The binder covers a mostly helical surface on the peptidase C23 domain of the Potato virus M RNA replication polyprotein. Hydrophobic side chains lie there among acidic and basic ones, and neighboring loops complete the site.

Target sequence: LRNGCVIESVAQALGTRNADILAVVEERCCEEVVESVQAGLGLNLHHVEIVLQCFDIVGHCNLGDKEITLNAGGKMPFCFDISDEHMSFCG

Starting minibinder, 75 residues: HQQRQQMSEQFQKLKEILEKMDPETAEREQKKMTKEIIERWQKQGMNPAYIPIFDLLVTAFVKRLKKEKKKKKLQ

Predicted complex (target, then binder):
Amino acid sequence: LRNGCVIESVAQALGTRNADILAVVEERCCEEVVESVQAGLGLNLHHVEIVLQCFDIVGHCNLGDKEITLNAGGKMPFCFDISDEHMSFCG
Amino acid sequence: HQQRQQMSEQFQKLKEILEKMDPETAEREQKKMTKEIIERWQKQGMNPAYIPIFDLLVTAFVKRLKKEKKKKKLQ
């Protein structure tokens, strides 16, 4: 997934700016995720789960015709759509 | 969604205040200000999941402020 849309989806869910989400990711996420974001590289679904875990968010994601759950132990639920390397906030 | 907006507005206001302080003062004051805000939100019945998110956002912002000012000082 493109890291810019992952960051933006989380920012929309929390109602804040992309830069604010990036600051937390750079400070709190594991080195692999931080390096990918800083290099402008994509994130796989495992990386997305790590980002959601940082914020204690559970993501109910529509992936094509399926629904998947990322970070099921999270306290704050949001919905996302995942298609063709793109992630968007839907609820 | 109103609670999300309330958190976001409070965070933006706090950023404006903290960035005017020197970094060491900002670090000390952010803890006091965050505690007061959180206590008010608990009394108002805000979803408690927002509290750690707010704390993360503020803490990361202050750490970024410290890094940016330290970097300028070394130039």

The binder's first helix meets the target from Leu14 to Asp20. Its third helix runs past target Met76, Phe55 and Val24 toward Glu26 and Glu27. All structures and binding outcomes here are computed rather than measured. Each trial modifies the best design so far, called the parent sequence.

Trial 1 is Tyr50Phe/Arg64Lys, and its predicted binding outlook is likely neutral. Phenylalanine rests on target Met76 as tyrosine does, suggesting that the hydroxyl is dispensable. Lys64 loses arginine's salt bridge to target Glu26 and only grazes Ala19 and Ala23, though new contacts along the binder's first helix may compensate. The parent sequence stays.

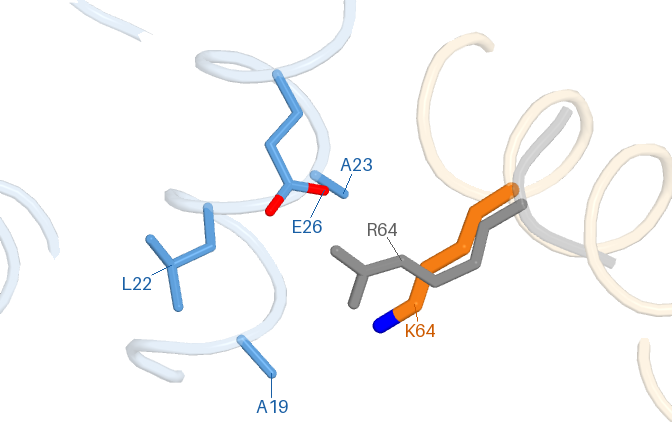
Arg64Lys, with the old side chain gray, the new one orange, and target Ala19, Leu22, Ala23 and Glu26 blue. Only one of the repeated predictions is pictured each time, with dashes for its possible hydrogen bonds; only those that persist from model to model count as bonds in the text.

After Ala49Tyr/Ala60Trp in trial 2, the modelled interface is plausibly far less stable. The original alanines sit against the target, Ala49 on Met76 and Ala60 on Ala23 and Val24. Large rings may not fit there, but the variant cannot be placed reliably, so crowding is only an inference.

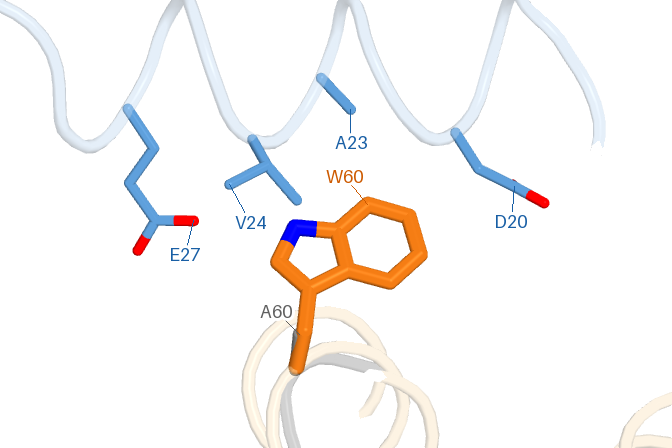
Ala60Trp near target Asp20, Ala23, Val24 and Glu27, with the old binder laid onto the new pose.

In trial 3, the Ala49Tyr/Arg64Ile variant's predicted affinity probably sinks below that of the parent sequence. No dependable binding geometry emerges. Isoleucine cannot reproduce arginine's salt bridge to target Glu26, although Tyr49, shared with the previous trial, could equally be responsible.

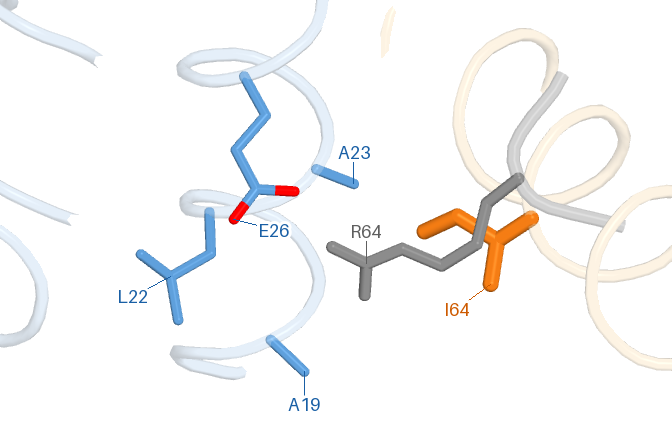
Arg64Ile beside target Ala19, Leu22, Ala23 and Glu26.

Trial 4 assesses Ile53Trp/Leu56Trp, and the binder is predicted to underperform the parent sequence by a wide margin. In the third helix, Ile53 originally lies against target Leu14 and Phe55, and Leu56 against Val24 and Arg28. Two tryptophans a turn apart may be too bulky, but their placement is too uncertain to blame either one.

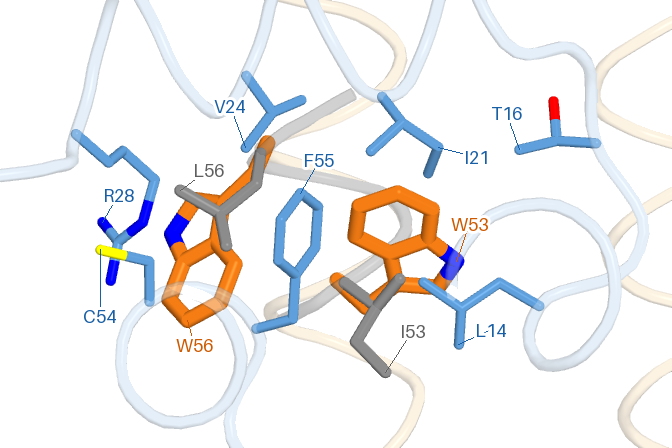
Ile53Trp/Leu56Trp among target residues including Leu14, Val24, Arg28 and Phe55.

The Arg4Met/Leu56Trp variant of trial 5 is expected to bind more strongly than the parent sequence. Met4, in the first helix, keeps contact with target Leu14 but lets go of Gly15. Trp56 leaves target Val24 and spreads across Arg28, Phe55 and Asp56. Methionine suits a leucine neighbor, and an indole offers a broad face to arginine and aromatic side chains, so either could help. Since Trp56 is tolerated here, suspicion for trial 4 shifts to Trp53 or the pairing. Both substitutions are carried forward.

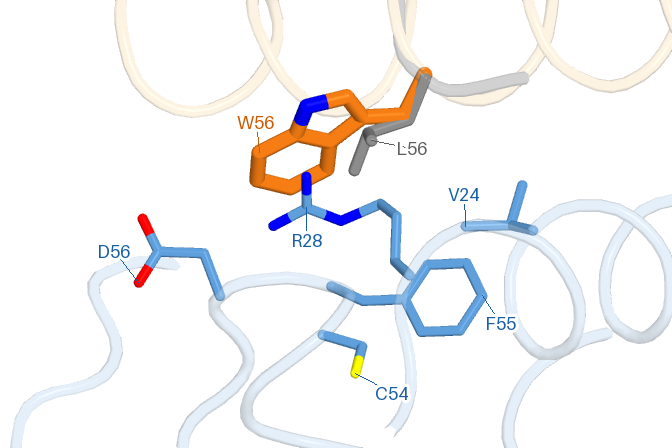
Leu56Trp with target Val24, Arg28, Cys54, Phe55 and Asp56.

For Met4Trp/Phe11Arg/Lys15Glu in trial 6, the computed outlook is likely very negative. Trp4 touches target Leu14 and Met76, and Glu15 pairs with target Arg17. However, the contacts of Phe11 and Lys15 with target Asp20 disappear. Arg11 hydrogen-bonds to the target backbone at Leu14 and Gly15 but brings positive charge near Arg17. The binder shifts, and its Ser8 loses a hydrogen bond to target Gly15. The new contacts apparently fail to repay those displaced.

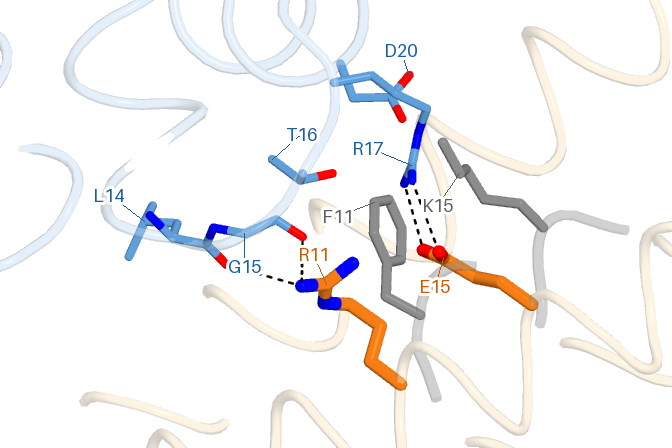
Phe11Arg/Lys15Glu facing target Leu14, Gly15, Thr16, Arg17 and Asp20.

With Ser8Tyr/Tyr50Trp in trial 7, the predicted interface is plausibly much less stable. In the parent sequence, Ser8 hydrogen-bonds to the backbone of target Gly15, while Tyr50 leans on Met76. Serine's close approach may leave no room for a ring, though the variant has no trustworthy pose to confirm this.

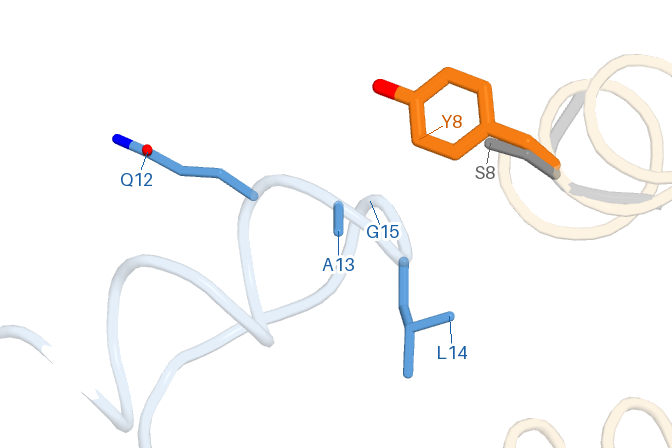
Ser8Tyr near target Gln12, Ala13, Leu14 and Gly15, with the old binder overlaid on the new pose.

In trial 8, the His1Ser/Gln12Glu variant's computed affinity probably rises above that of the parent sequence. Position 1 has no lasting target contact with either side chain. Position 12, in the first helix, trades a hydrogen bond to target Thr16 for a salt bridge to Arg17. That pairing is the likelier explanation, despite the nearby negative charge of target Asp20, but it is not tested alone. Both substitutions join the parent sequence.

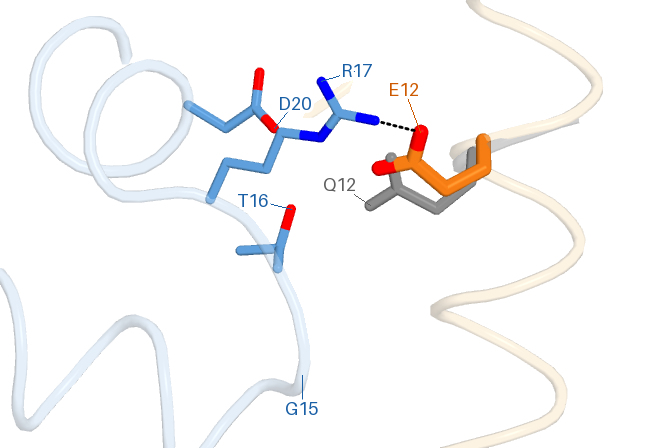
Gln12Glu beside target Gly15, Thr16, Arg17 and Asp20.

Trial 9 assesses Phe11Lys/Ala60His, and the binder is predicted to fall far short of the parent sequence. Phe11 had covered target Asp20, and Ala60 had fitted against Ala23 and Val24. The new contacts cannot be read with confidence. As in trials 6 and 2, a charge at position 11 or bulk at position 60 may be costly.

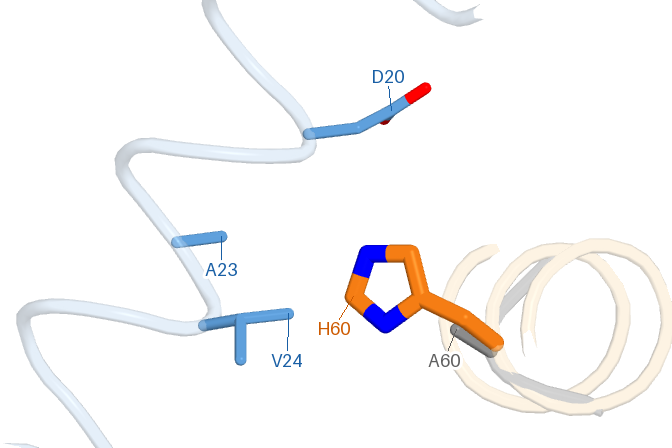
Ala60His near target Asp20, Ala23 and Val24, with the old binder superimposed on the new pose.

The Gln10Glu/Lys67Arg variant of trial 10 is expected to bind on par with the parent sequence. Position 10 stays out of the interface. Near the end of the third helix, Arg67 bridges to target Glu26 and Glu27, whereas lysine reaches only Glu27. The broad guanidinium group suits adjacent acids, yet brings no evident gain here, and neither substitution is kept.

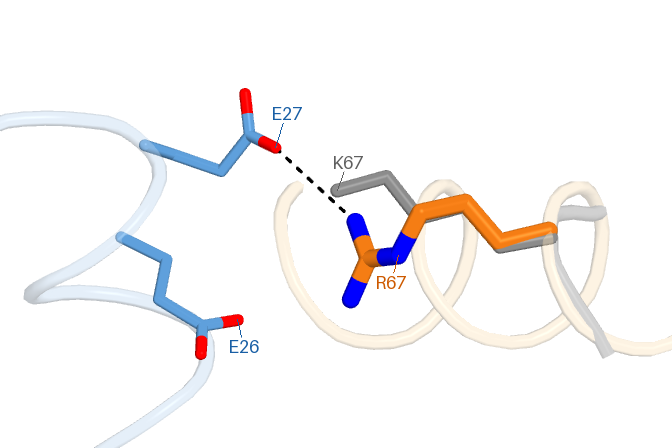
Lys67Arg with target Glu26 and Glu27.

Trial 11, Lys20Gly/Gln42Lys, has a predicted outlook that is likely neutral. These positions, in the first and second helices, make no consistent target contact before or after. Small rearrangements elsewhere seem to balance out, and the parent sequence is unchanged.

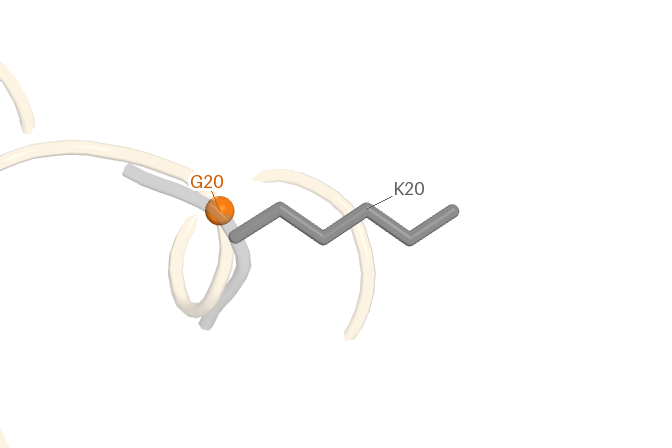
Lys20Gly, with no target residue close enough to be drawn.

After Val58Ala/Leu65Arg/Lys67Arg in trial 12, the modelled interface is plausibly more stable. Arg67 again pairs with target Glu26 and Glu27. Binder Leu57 gains contact with target Val24, while binder Lys63 loses its salt bridge to Glu27. Positions 58 and 65, also in the third helix, do not steadily engage the target, and Arg67 gave no gain in trial 10, so the contacts do not fully explain the result. All three substitutions are carried forward.

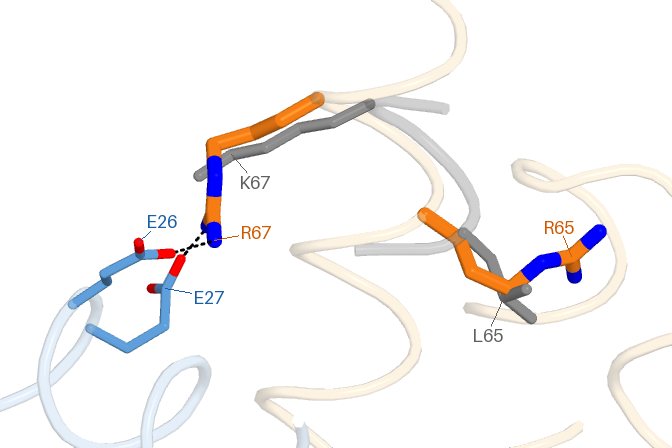
Leu65Arg/Lys67Arg, shown with target Glu26 and Glu27.

In trial 13, the Trp56Leu/Arg67Tyr variant's predicted affinity probably sinks far below that of the parent sequence. Leu56 still touches target Arg28, Cys54 and Phe55, but exchanges Asp56 for Val24. Uncharged Tyr67 gives up the bridges to target Glu26 and Glu27 and finds no steady partner. Both the smaller packing surface and the lost charge may contribute.

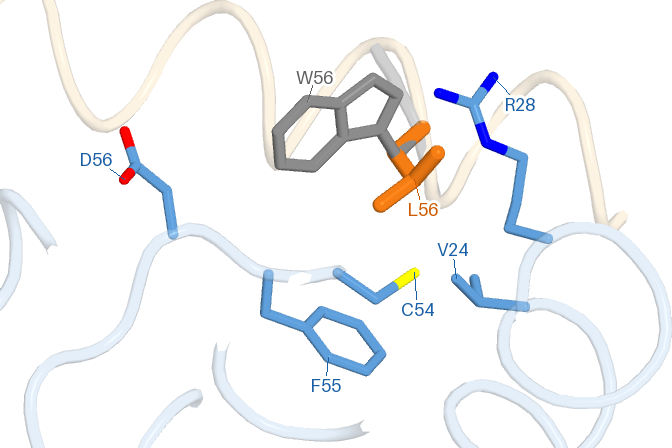
Trp56Leu against target Val24, Arg28, Cys54, Phe55 and Asp56.

Trial 14 assesses Ser8His/Lys63Tyr, and the binder is computed to underperform the parent sequence heavily. The substitutions replace the serine bonded to target Gly15 and the lysine lying along Glu27, and no reliable complex results. A ring at position 8 is again suspect, although Tyr63 cannot be cleared.

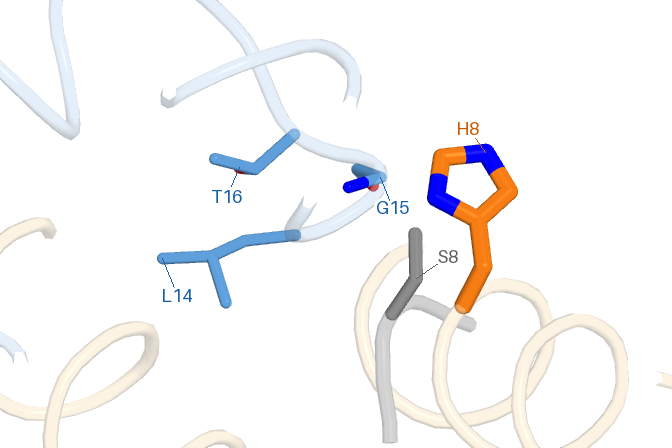
Ser8His beside target Leu14, Gly15 and Thr16.

The Met4Ile/Ser8Gln variant of trial 15 is expected to bind more weakly than the parent sequence. Ile4 retains target Leu14 and adds Phe78, and Gln8 preserves the hydrogen bond to Gly15. Only the contact between binder Ala49 and target Lys75 is lost, which leaves the decline largely unexplained.

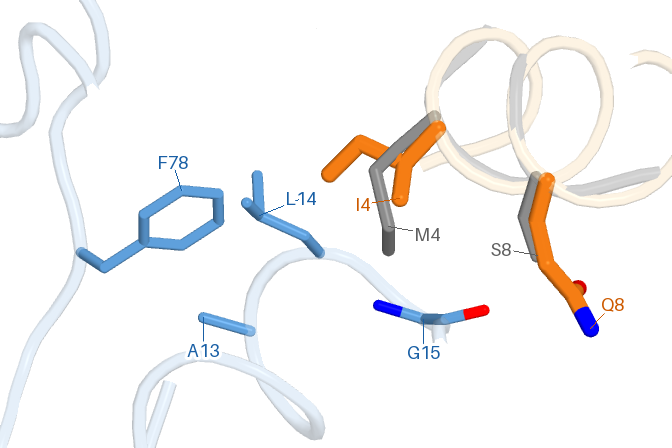
Met4Ile/Ser8Gln with target Ala13, Leu14, Gly15 and Phe78.

For Phe61His/Lys63Arg in trial 16, the modelled binding outlook is likely neutral. Either ring at position 61 merely brushes target Asp20. Arg63 stays against target Glu27 and adds a salt bridge, perhaps of little value when binder Arg67 already pairs with that acid. The parent sequence stays.

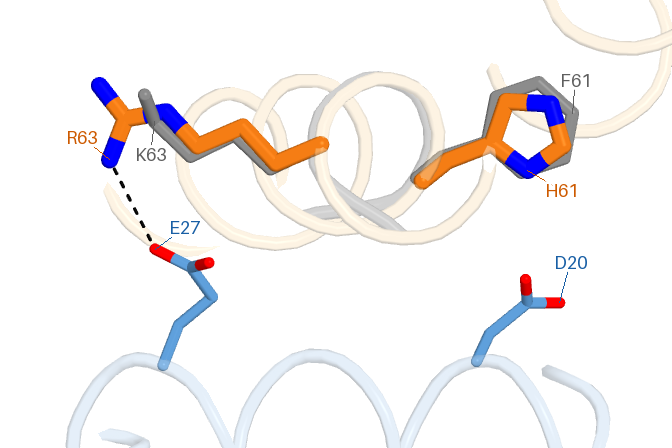
Phe61His/Lys63Arg near target Asp20 and Glu27.

Following Trp56Glu/Arg64His in trial 17, the predicted interface is plausibly less stable. Glu56 forms a salt bridge with target Arg28 but abandons Cys54, Phe55 and Asp56. His64 stays on target Ala23 and hydrogen-bonds to Glu26 in place of the Ala19 backbone, while binder Leu57 loses target Asp20 and Val24. A charge pair seems a poor replacement for broad packing, though His64 may share the blame.

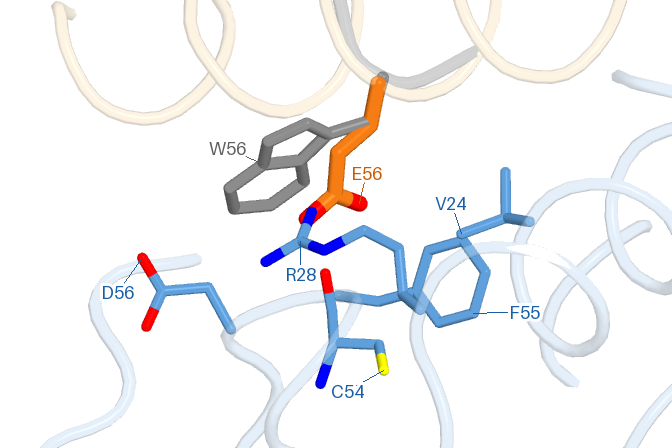
Trp56Glu with target Val24, Arg28, Cys54, Phe55 and Asp56.

The best design overall comes from trial 12 and carries His1Ser/Arg4Met/Gln12Glu/Leu56Trp/Val58Ala/Leu65Arg/Lys67Arg. Its interface is modelled with confidence, and its predicted binding is far better than that of the starting design.

Final sequence: SQQMQQMSEQFEKLKEILEKMDPETAEREQKKMTKEIIERWQKQGMNPAYIPIFDWLATAFVKRRKREKKKKKLQ

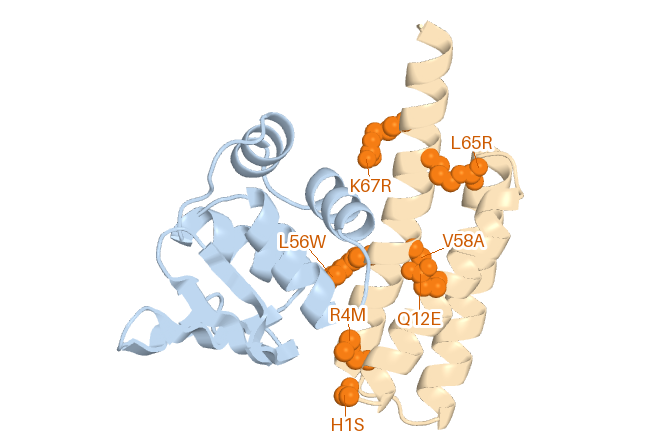
The whole final complex, with the target pale blue, the binder pale orange and side chains that differ from the start as orange spheres.

The predictions favor a binder that holds this target with two helices. On the first, they favor methionine at position 4 against target Leu14 and a small hydrogen-bonding serine at position 8 against Gly15. Binder Phe11 and Lys15 supply packing and positive charge to target Asp20, while an acid at position 12 meets Arg17.

On the third helix, they favor tyrosine or phenylalanine at position 50 on target Met76, aliphatic Ile53 and Leu57, and a broad tryptophan at position 56 over target Arg28 and Phe55. Alanines remain at positions 49 and 60, and a basic residue at position 67 faces target Glu26 and Glu27.

Because the substitutions come in groups, these individual preferences are inferences. The predictions argue against rings at positions 8, 49, 53 and 60, a positive charge in place of Phe11, and giving up Trp56 or the charge at position 67. They also disfavor new salt bridges that come at the cost of established packing.